# Substitutions in an antibody Fv against a thermonuclease family protein

The binder covers a target surface made of strands, short helices and loops, where charged side chains lie among nonpolar ones. The target is a thermonuclease family protein from Sphingomonadaceae, possibly a single domain of it. All structures and outcomes here are computed, and none is measured in the laboratory.

Target: MSSCHAIDGDTLRCGEERIRLVGIDAPELPGHCRPGRMCAPGDPYAATSGLSDMVRSTMPIQRYGVDKYGRTIAALEGTQGDLSCAQLRDGNAIYKPQWDDRLHVARTCPGAMKV

Starting Fv: VH: QVQLQQSGAELVKPGASVKLSCKASGYTDDYRYVYWVKQRPGQGLEWIGEINPDFGDTNFNEKFKSKATLTVDKSSSTAYMQLSSLTSEDSAVYYCTRSSVLDYWGQGTLVTVSA VL: DIQMTQSPASLSVSVGETVTITCRASENVTLVVAWYQQKQGKSPQLLVYAASYLADGVPSRFSGSGSGTQYSLKINSLQSEDFGSYYCQHLDIHSWTFGGGTKLEIK

Predicted starting complex, target first:
């Protein structure tokens, strides 16, 4: 997967494709956490910057499906290994077991799962 | 917040087909697959297969590939499973379930195959 | 294919006792083991995912553990609402495998 840049702490745009990282929820940018939604705590700018710093020019990808917004649900491997796992280890996202397709995060980094 | 409503019990003859439904209500935005599970009386649970309700892609347990057909109606948020060439071995409760960890279950549909 | 052998098949116990149910995988598995409770006439409910993480709303008297081929569900200080059937489950990339179940009955 090539030509990627971080949009927020759990989403990338890679050319025309939007990639949603499997199994995690990152803090929302200001004004994007709707009332009544359980949004991830933390600094959305730090989460976005942290993801951006780990992007490589070409990244291995495992696709799991497409959500109703047209985003590809996937695992990407960046400079620090699996990007979902790295965001969890850095405190830039929380683990969402309901979003962990084929339990990718649980298989890859069981020690990084924090609720 | 997600509720799965399944169709009512079926009494059918051997050799017939039956079509079971699973209607989702509530918040479904982050859940990609509807999973189907079989439970015969006094026996355990068997995974049948899964379908993405937004795009119709499927994965099956090999055991059930020729027995079950999975479809969706996106406009009504309803997934369907058709069971064909029914035998007494198909008499069971059939569940639909959602999320990557199967934490939302329908109430089950009893199918009885009787001469 | 990976087989999940669950034991015991049934157990008669009293309220307040501590119960352990086990699942043995036919080969090493990667902590992707779940446990479900099914009360008579009801659908299954998730108790534990990823071997040891409690699902939301599950009482802390439930705990899961294990690695490799051996996995366990423990119920401390059994309550009257805990009677029913329990199933382990393993997710492979290509298949989902459930254990044979354990029926937990009032003594």
């Amino acid at each position: 997967m090539s030509s990627c840049h971080a949009i927020d702490g759990d989403t990338l745009r890679c050319g025309e494709e939007r990639i949603r990282l499997v199994g995690i929820d990152a803090p929302e940018l200001p004004g994007h956490c709707r009332p009544g939604r359980m949004c991830a705590p933390g600094d959305p700018y730090a989460a976005t910057s942290g993801l951006s710093d780990m992007v490589r020019s070409t990244m291995p990808i495992q696709r799991y499906g497409v959500d109703k917004y047209g985003r590809t649900i996937a695992a990407l491997e960046g400079t620090q290994g699996d990007l979902s796992c790295a965001q969890l280890r850095d405190g830039n996202a929380i683990y969402k077991p309901q979003w962990d397709d084929r339990l990718h995060v649980a298989r890859t980094c069981p020690g990084a799962m924090k609720v | 917040q997600v509720q799965l409503q399944q169709s009512g019990a079926e009494l059918v003859k051997p050799g017939a087909s039956v079509k079971l439904s699973c209607k989702a209500s509530g918040y479904t935005d982050d859940y990609r697959y509807v999973y189907w599970v079989k439970q015969r009386p006094g026996q355990g649970l068997e995974w049948i297969g899964e379908i993405n309700p937004d795009f119709g892609d499927t994965n099956f347990n090999e055991k059930f590939k020729s027995k079950a057909t999975l479809t969706v109606d996106k406009s009504s948020s309803t997934a369907y499973m058709q069971l064909s060439s029914l035998t007494s071995e198909d008499s069971a409760v059939y569940y639909c379930t959602r999320s990557s960890v199967l934490d939302y279950w329908g109430q089950g549909t009893l199918v009885t195959v009787s001469a | 294919d990976i087989q999940m052998t669950q034991s015991p098949a049934s157990l008669s116990v009293s309220v307040g006792e501590t119960v352990t149910i086990t699942c043995r995988a036919s080969e090493n598995v990667t902590l992707v083991v779940a446990w479900y409770q099914q009360k008579q006439g009801k659908s299954p409910q998730l108790l534990v995912y990823a071997a040891s993480y409690l699902a939301d709303g599950v009482p802390s008297r439930f705990s899961g553990s294990g690695s490799g081929t051996q996995y366990s569900l423990k119920i401390n200080s059994l309550q009257s609402e805990d009677f029913g059937s329990y199933y382990c489950q393993h997710l492979d990339i290509h298949s989902w495998t459930f254990g044979g179940g354990t029926k937990l009955e009032i003594k």

The prefixes H: and L: mark the binder's heavy and light chains, and unprefixed residues belong to the target. Numbering is sequential along each chain.

## H:Val101Ile and L:Ile93Glu

The H:Val101Ile/L:Ile93Glu variant is a better predicted binder than the starting Fv and becomes the working design. In CDR-H3, the larger H:Ile101 keeps valine's contact with Pro97 and also reaches Gln98. In CDR-L3, where isoleucine only grazes Arg102 and Arg107, L:Glu93 makes a backbone hydrogen bond to Arg102 and a salt bridge with Arg107. Fuller packing and complementary charge may both contribute.

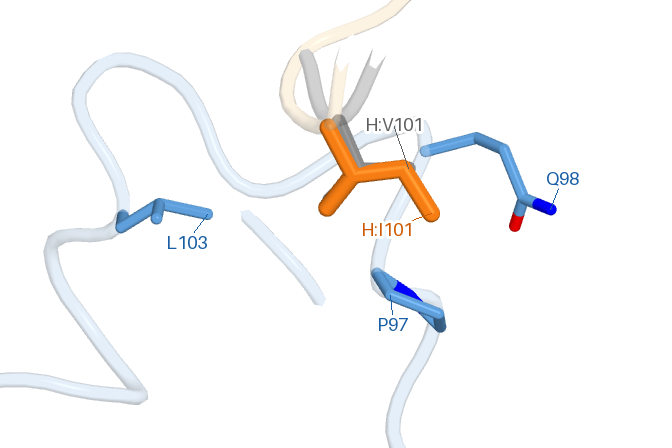
H:Val101Ile beside Pro97, Gln98 and Leu103, with the old side chain gray, the new one orange and target residues blue. Here and below, any dashes link polar atoms that lie close in one sampled model; the text follows the consensus of the predictions, so the two can differ.

## H:Asp30Arg and H:Ser99Pro

H:Asp30Arg with H:Ser99Pro is expected to leave the Fv binding far less tightly. Beforehand, H:Asp30 in CDR-H1 lies against Trp99, and H:Ser99 in CDR-H3 against Gln98. The variant cannot be placed reliably, so any role for charge reversal or proline's restricted backbone is conjecture.

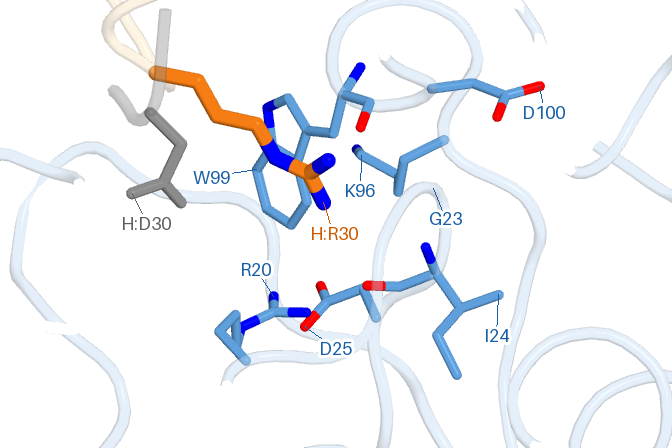
H:Asp30Arg laid onto the earlier pose, near Arg20, Asp25, Lys96 and Trp99.

## H:Arg32Val and L:Tyr49Ile

Carrying H:Arg32Val and L:Tyr49Ile, the modelled complex appears far less stable than the working design. H:Arg32 in CDR-H1 forms a salt bridge with Asp101 and a hydrogen bond to the Trp99 backbone, whereas valine makes no lasting contact. Framework position L:49 touches Pro97 with either side chain, making the lost arginine the likelier cause.

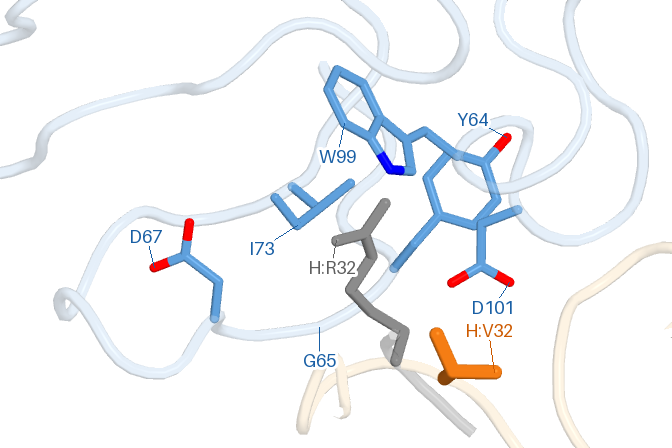
H:Arg32Val with Ile73, Trp99 and Asp101.

## H:Tyr27Arg and L:Tyr49Ser

The H:Tyr27Arg/L:Tyr49Ser variant is a much worse predicted binder than the working design. Arginine replaces a peripheral CDR-H1 tyrosine and brings positive charge close to Lys68, while the short L:Ser49 scarcely reaches Pro97. Repulsion and lost packing are both plausible costs.

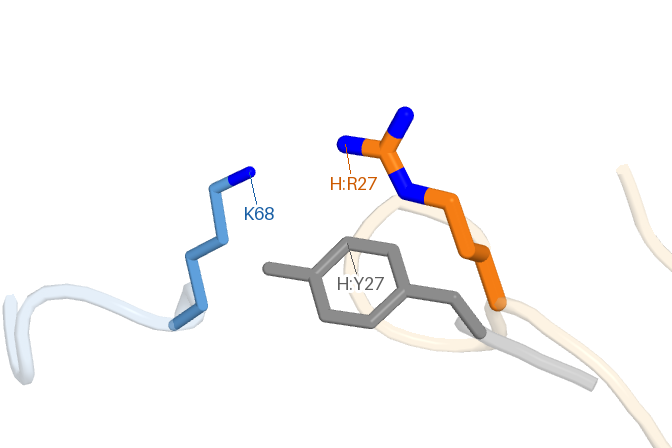
H:Tyr27Arg near Lys68, with the old binder laid onto the new pose.

## H:Asp29Leu and H:Tyr33Gln

H:Asp29Leu with H:Tyr33Gln, both in CDR-H1, is expected to loosen binding. H:Asp29 only brushes Arg34 and Tyr69, and leucine finds no consistent partner. Glutamine gives up the tyrosine's hydrogen bond to the Tyr64 backbone and merely skims Rg102's position. The pose also shifts, which obscures each substitution's share.

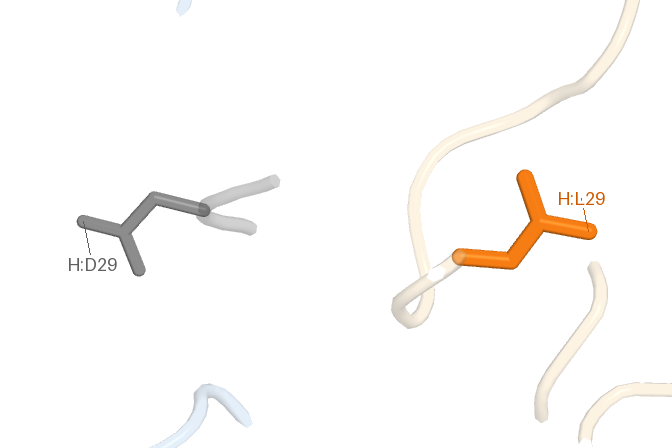
H:Asp29Leu, with the old binder laid onto the new pose and no target residue near enough to draw.

## H:Asp29Asn and L:His94Asp

With H:Asp29Asn and L:His94Asp, the modelled complex appears about as stable as the working design, which is retained. Asparagine gains hydrogen bonds to Lys68 and Tyr69, while L:94 in CDR-L3 stays at the fringe of Arg102. Elsewhere L:Glu93 loses its salt bridge with Arg107, so gains and losses may cancel.

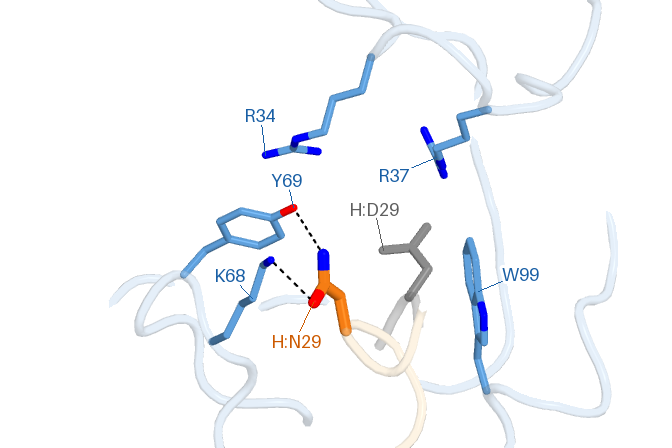
H:Asp29Asn with Arg34, Lys68 and Tyr69.

## H:Asp29Tyr and H:Asp103Leu

The H:Asp29Tyr/H:Asp103Leu variant is a far poorer predicted binder than the working design. H:29 remains marginal as tyrosine. In CDR-H3, leucine cannot reproduce the hydrogen bond from H:Asp103 to Gln98, and H:Ser100 loses bonds to the backbones of Gln98 and Asp101. Disruption of this polar network is a likely explanation.

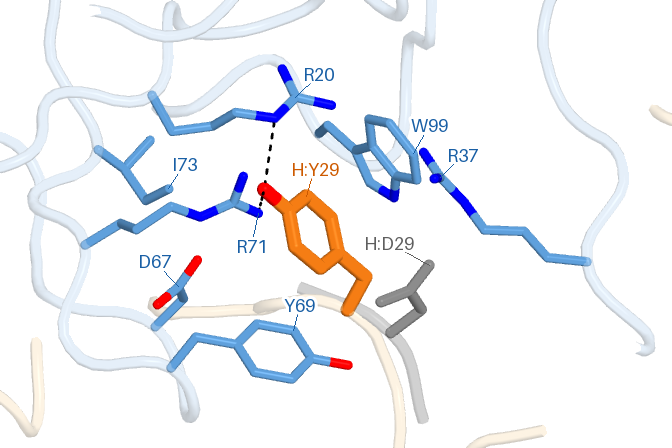
H:Asp29Tyr with Asp67, Tyr69 and Trp99.

## H:Phe55Tyr and L:Leu91Asp

H:Phe55Tyr with L:Leu91Asp is expected to tighten binding, and both join the working design. In CDR-H2, phenylalanine rests on Gly65 and Val66, whereas tyrosine lies along Arg63, Tyr64 and Gly65 of the same strand. In CDR-L3, leucine contacts Arg102 and Leu103, whereas aspartate forms salt bridges with Arg102 and Arg107 and a backbone hydrogen bond to Arg107. An acid plausibly suits this basic patch, although its effect is not isolated.

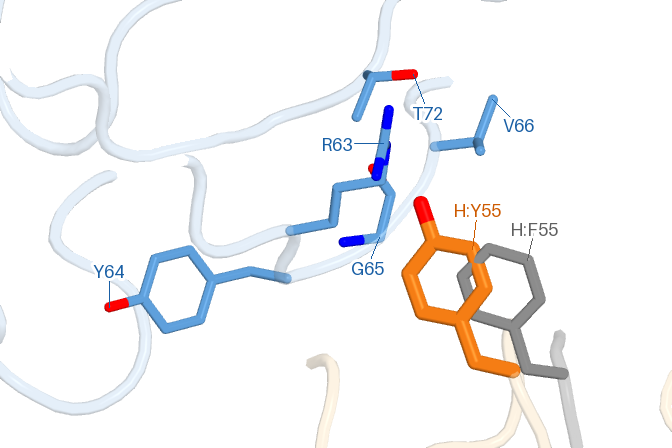
H:Phe55Tyr beside Arg63 through Val66, with the old binder laid onto the new pose.

## H:Asp54Ser and L:Trp96Ile

Carrying H:Asp54Ser and L:Trp96Ile, the modelled complex appears more stable, and this becomes the working design. Like aspartate, H:Ser54 in CDR-H2 touches Gly65 and hydrogen-bonds to the Val66 backbone. L:Trp96 in CDR-L3 hardly reaches Arg102, and isoleucine has no persistent partner. These contacts do not explain the gain. It may be indirect, since H:Tyr31 now meets Val66 and Asp67, and H:Arg32 bonds to the Trp99 backbone.

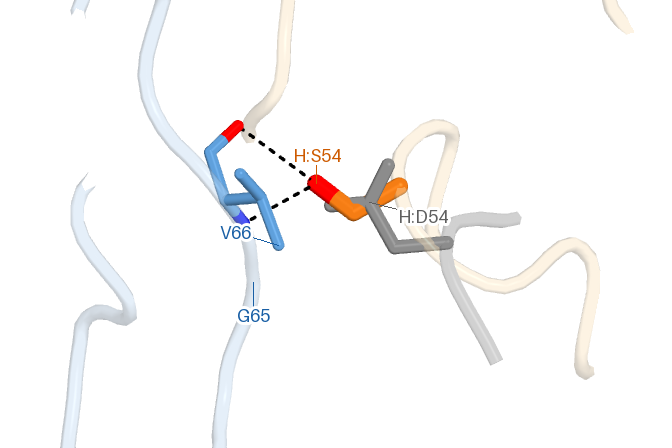
H:Asp54Ser with Gly65 and Val66.

## H:Asp29Tyr and H:Tyr31Phe

The H:Asp29Tyr/H:Tyr31Phe variant is a worse predicted binder than the working design. H:Tyr29 settles against Trp99, which aspartate only grazes. Lacking its hydroxyl, the H:31 ring exchanges Val66 and Asp67 for Lys68. Losing that strand contact may outweigh the new packing.

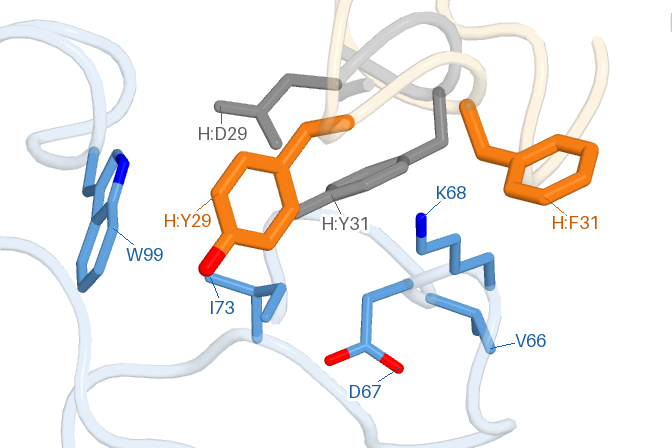
H:Tyr31Phe and H:Asp29Tyr with Val66, Asp67, Lys68 and Trp99.

## H:Tyr31Lys and H:Tyr55Arg

H:Tyr31Lys with H:Tyr55Arg is expected to weaken binding greatly. Lysine loses hold of Val66 and Asp67. H:Tyr55 covers Arg63 through Val66 and bonds to the Gly65 backbone, but arginine only skims Arg63. Flexible cations seem to be poor replacements for flat rings on this strand.

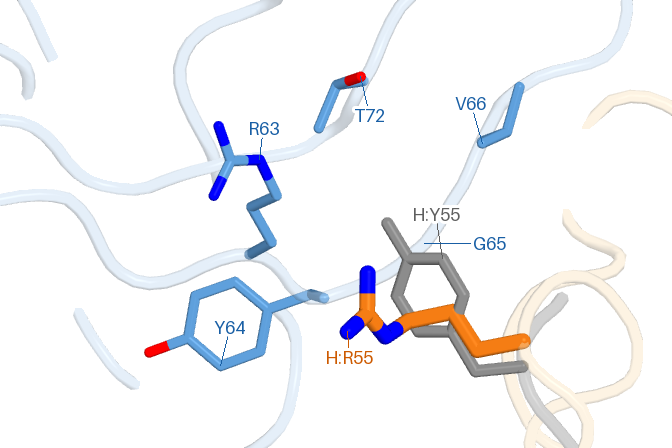
H:Tyr55Arg beside Arg63, Tyr64, Gly65 and Val66.

## H:Tyr31Trp and H:Asn59Phe

With H:Tyr31Trp and H:Asn59Phe, the modelled complex appears roughly as stable as the working design, and neither is kept. Tryptophan preserves the contacts with Val66 and Asp67 and adds Gly65 and Ile73. H:59 in CDR-H2 gives up a faint contact with Arg102, and L:Glu93 loses its backbone bond to that residue. A larger ring seems tolerated at H:31, without net benefit in this pairing.

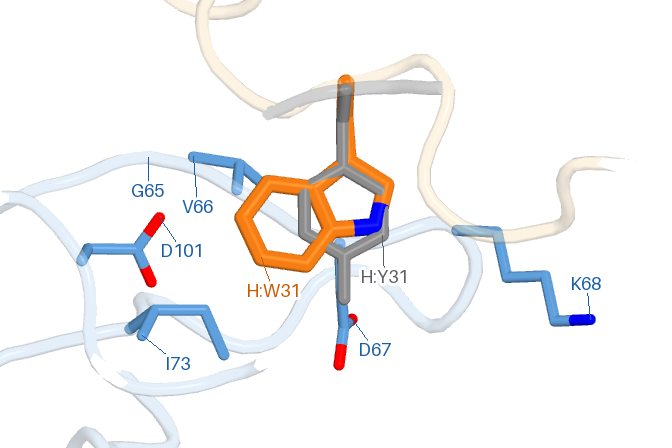
H:Tyr31Trp with Gly65, Val66, Asp67 and Ile73.

## H:Arg32Trp and H:Ser54Asp

The H:Arg32Trp/H:Ser54Asp variant is a much weaker predicted binder than the working design. Tryptophan bonds to the Gln98 backbone but forfeits arginine's Asp101 salt bridge and Trp99 contacts. The restored H:Asp54 makes the same contacts as serine. As with valine at H:32, the missing positive charge is the likelier cause, though the reversion may contribute.

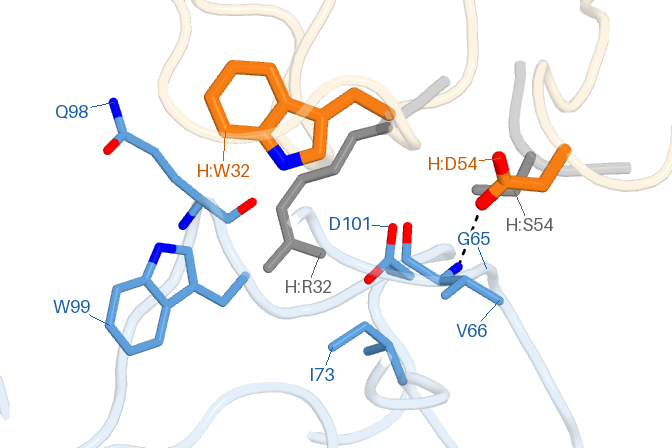
H:Arg32Trp and H:Ser54Asp with Gly65, Val66, Gln98, Trp99 and Asp101.

## H:Ser100Tyr and L:Leu31Lys

H:Ser100Tyr with L:Leu31Lys is expected to leave the Fv bound far more loosely. H:Ser100 hydrogen-bonds to the backbones of Gln98, Asp100 and Asp101, whereas tyrosine, presumably too bulky for that niche, lies against Leu103. In CDR-L1, lysine abandons leucine's nonpolar contact with Pro110. Either loss could matter.

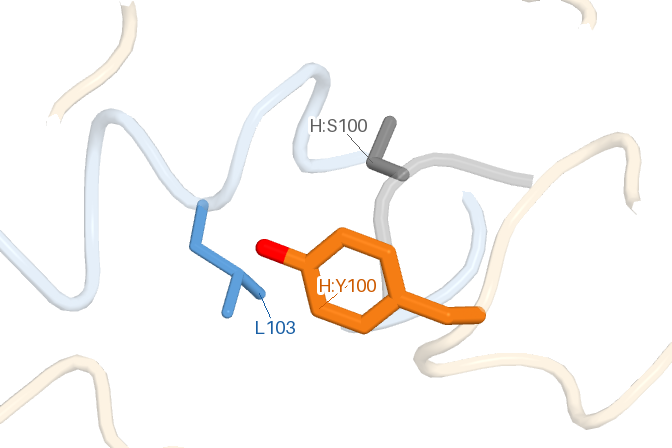
H:Ser100Tyr near Leu103, with the old binder laid onto the new pose.

## H:Ile101Tyr and L:Val32Arg

Carrying H:Ile101Tyr and L:Val32Arg, the modelled complex appears much less stable than the working design. H:Ile101 ordinarily fits against Pro97 and Gln98, and L:Val32 in CDR-L1 against Leu103, Ala106 and Arg107. The larger replacements may crowd these sites, and arginine may repel Arg107, but the variant's placement is too uncertain to tell.

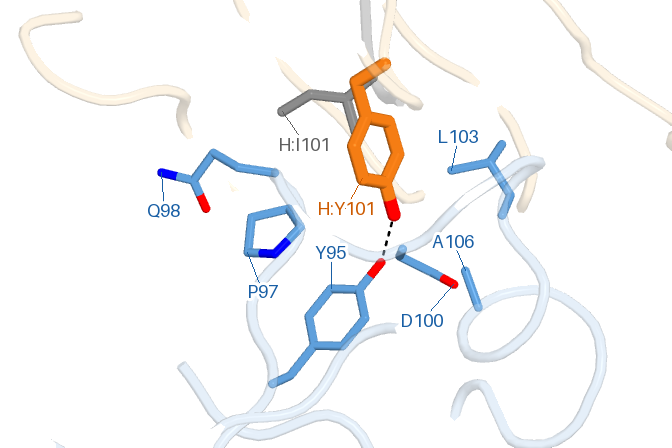
H:Ile101Tyr with Tyr95, Pro97, Gln98 and Leu103.

## H:Tyr55Phe and L:Val32Thr

The H:Tyr55Phe/L:Val32Thr variant is a far worse predicted binder than the working design. Phenylalanine stays on the strand but loses Val66 and the hydrogen bond to Gly65. Threonine keeps valine's neighbours and adds a bond to Arg107, yet brings a polar group beside nonpolar Leu103 and Ala106. H:Asp103 and H:Tyr104 also lose contacts with Gln98. These modest changes only partly explain so large a drop.

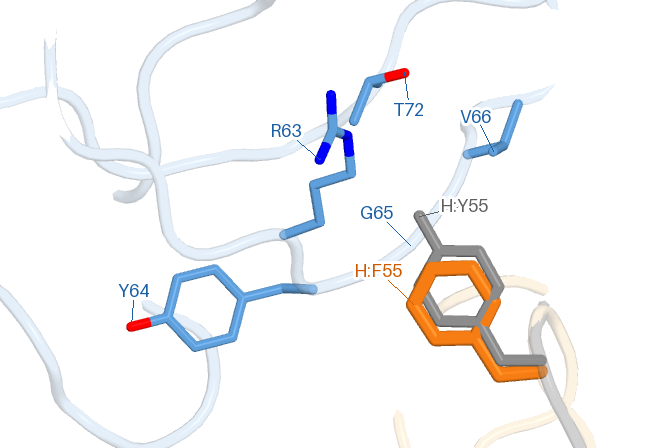
H:Tyr55Phe beside Arg63, Tyr64, Gly65 and Val66.

## The final design and its interface

The best design overall carries H:Asp54Ser, H:Phe55Tyr, H:Val101Ile, L:Leu91Asp, L:Ile93Glu and L:Trp96Ile. It is predicted to bind far better than the starting Fv, through a confidently modelled interface.

Final Fv: VH: QVQLQQSGAELVKPGASVKLSCKASGYTDDYRYVYWVKQRPGQGLEWIGEINPSYGDTNFNEKFKSKATLTVDKSSSTAYMQLSSLTSEDSAVYYCTRSSILDYWGQGTLVTVSA VL: DIQMTQSPASLSVSVGETVTITCRASENVTLVVAWYQQKQGKSPQLLVYAASYLADGVPSRFSGSGSGTQYSLKINSLQSEDFGSYYCQHDDEHSITFGGGTKLEIK

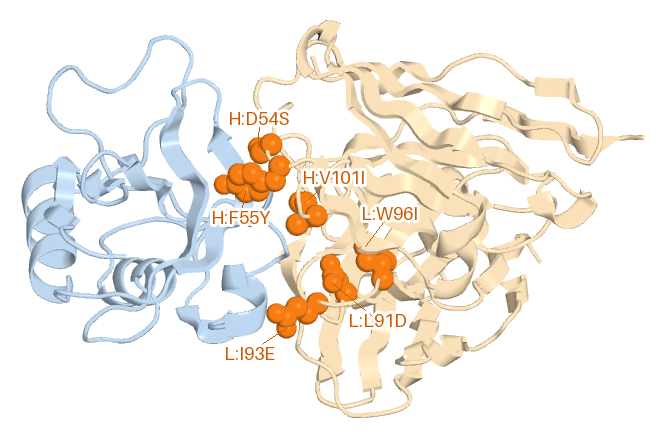
The final complex, with the target pale blue, the binder pale orange and side chains that differ from the start as orange spheres.

Because the substitutions come in pairs, preferences at single positions are inferred. Along the strand from Arg63 to Asp67, the predictions favor aromatic rings bearing a polar group: tyrosine at H:55, and tyrosine or tryptophan at H:31. Beside them, a small polar H:Ser54 bonds to the target's backbone.

From Pro97 to Asp101, they favor arginine at H:32 for the salt bridge, a compact serine at H:100 for bonds to the backbone, and aspartate at H:103 for Gln98. H:Ile101 and L:Tyr49 supply nonpolar surface against Pro97. Around Arg102 and Arg107, they favor acids at L:91 and L:93 alongside the unchanged H:Glu50, with aliphatic L:Val32 and L:Leu31 covering Leu103, Ala106 and Pro110.

The predictions disfavor removing H:Arg32, adding bulk at H:100 or a ring at H:101, and making L:31 or L:32 polar. Every design that introduces an arginine or lysine also fares far worse, so added positive charge is best avoided at the positions sampled.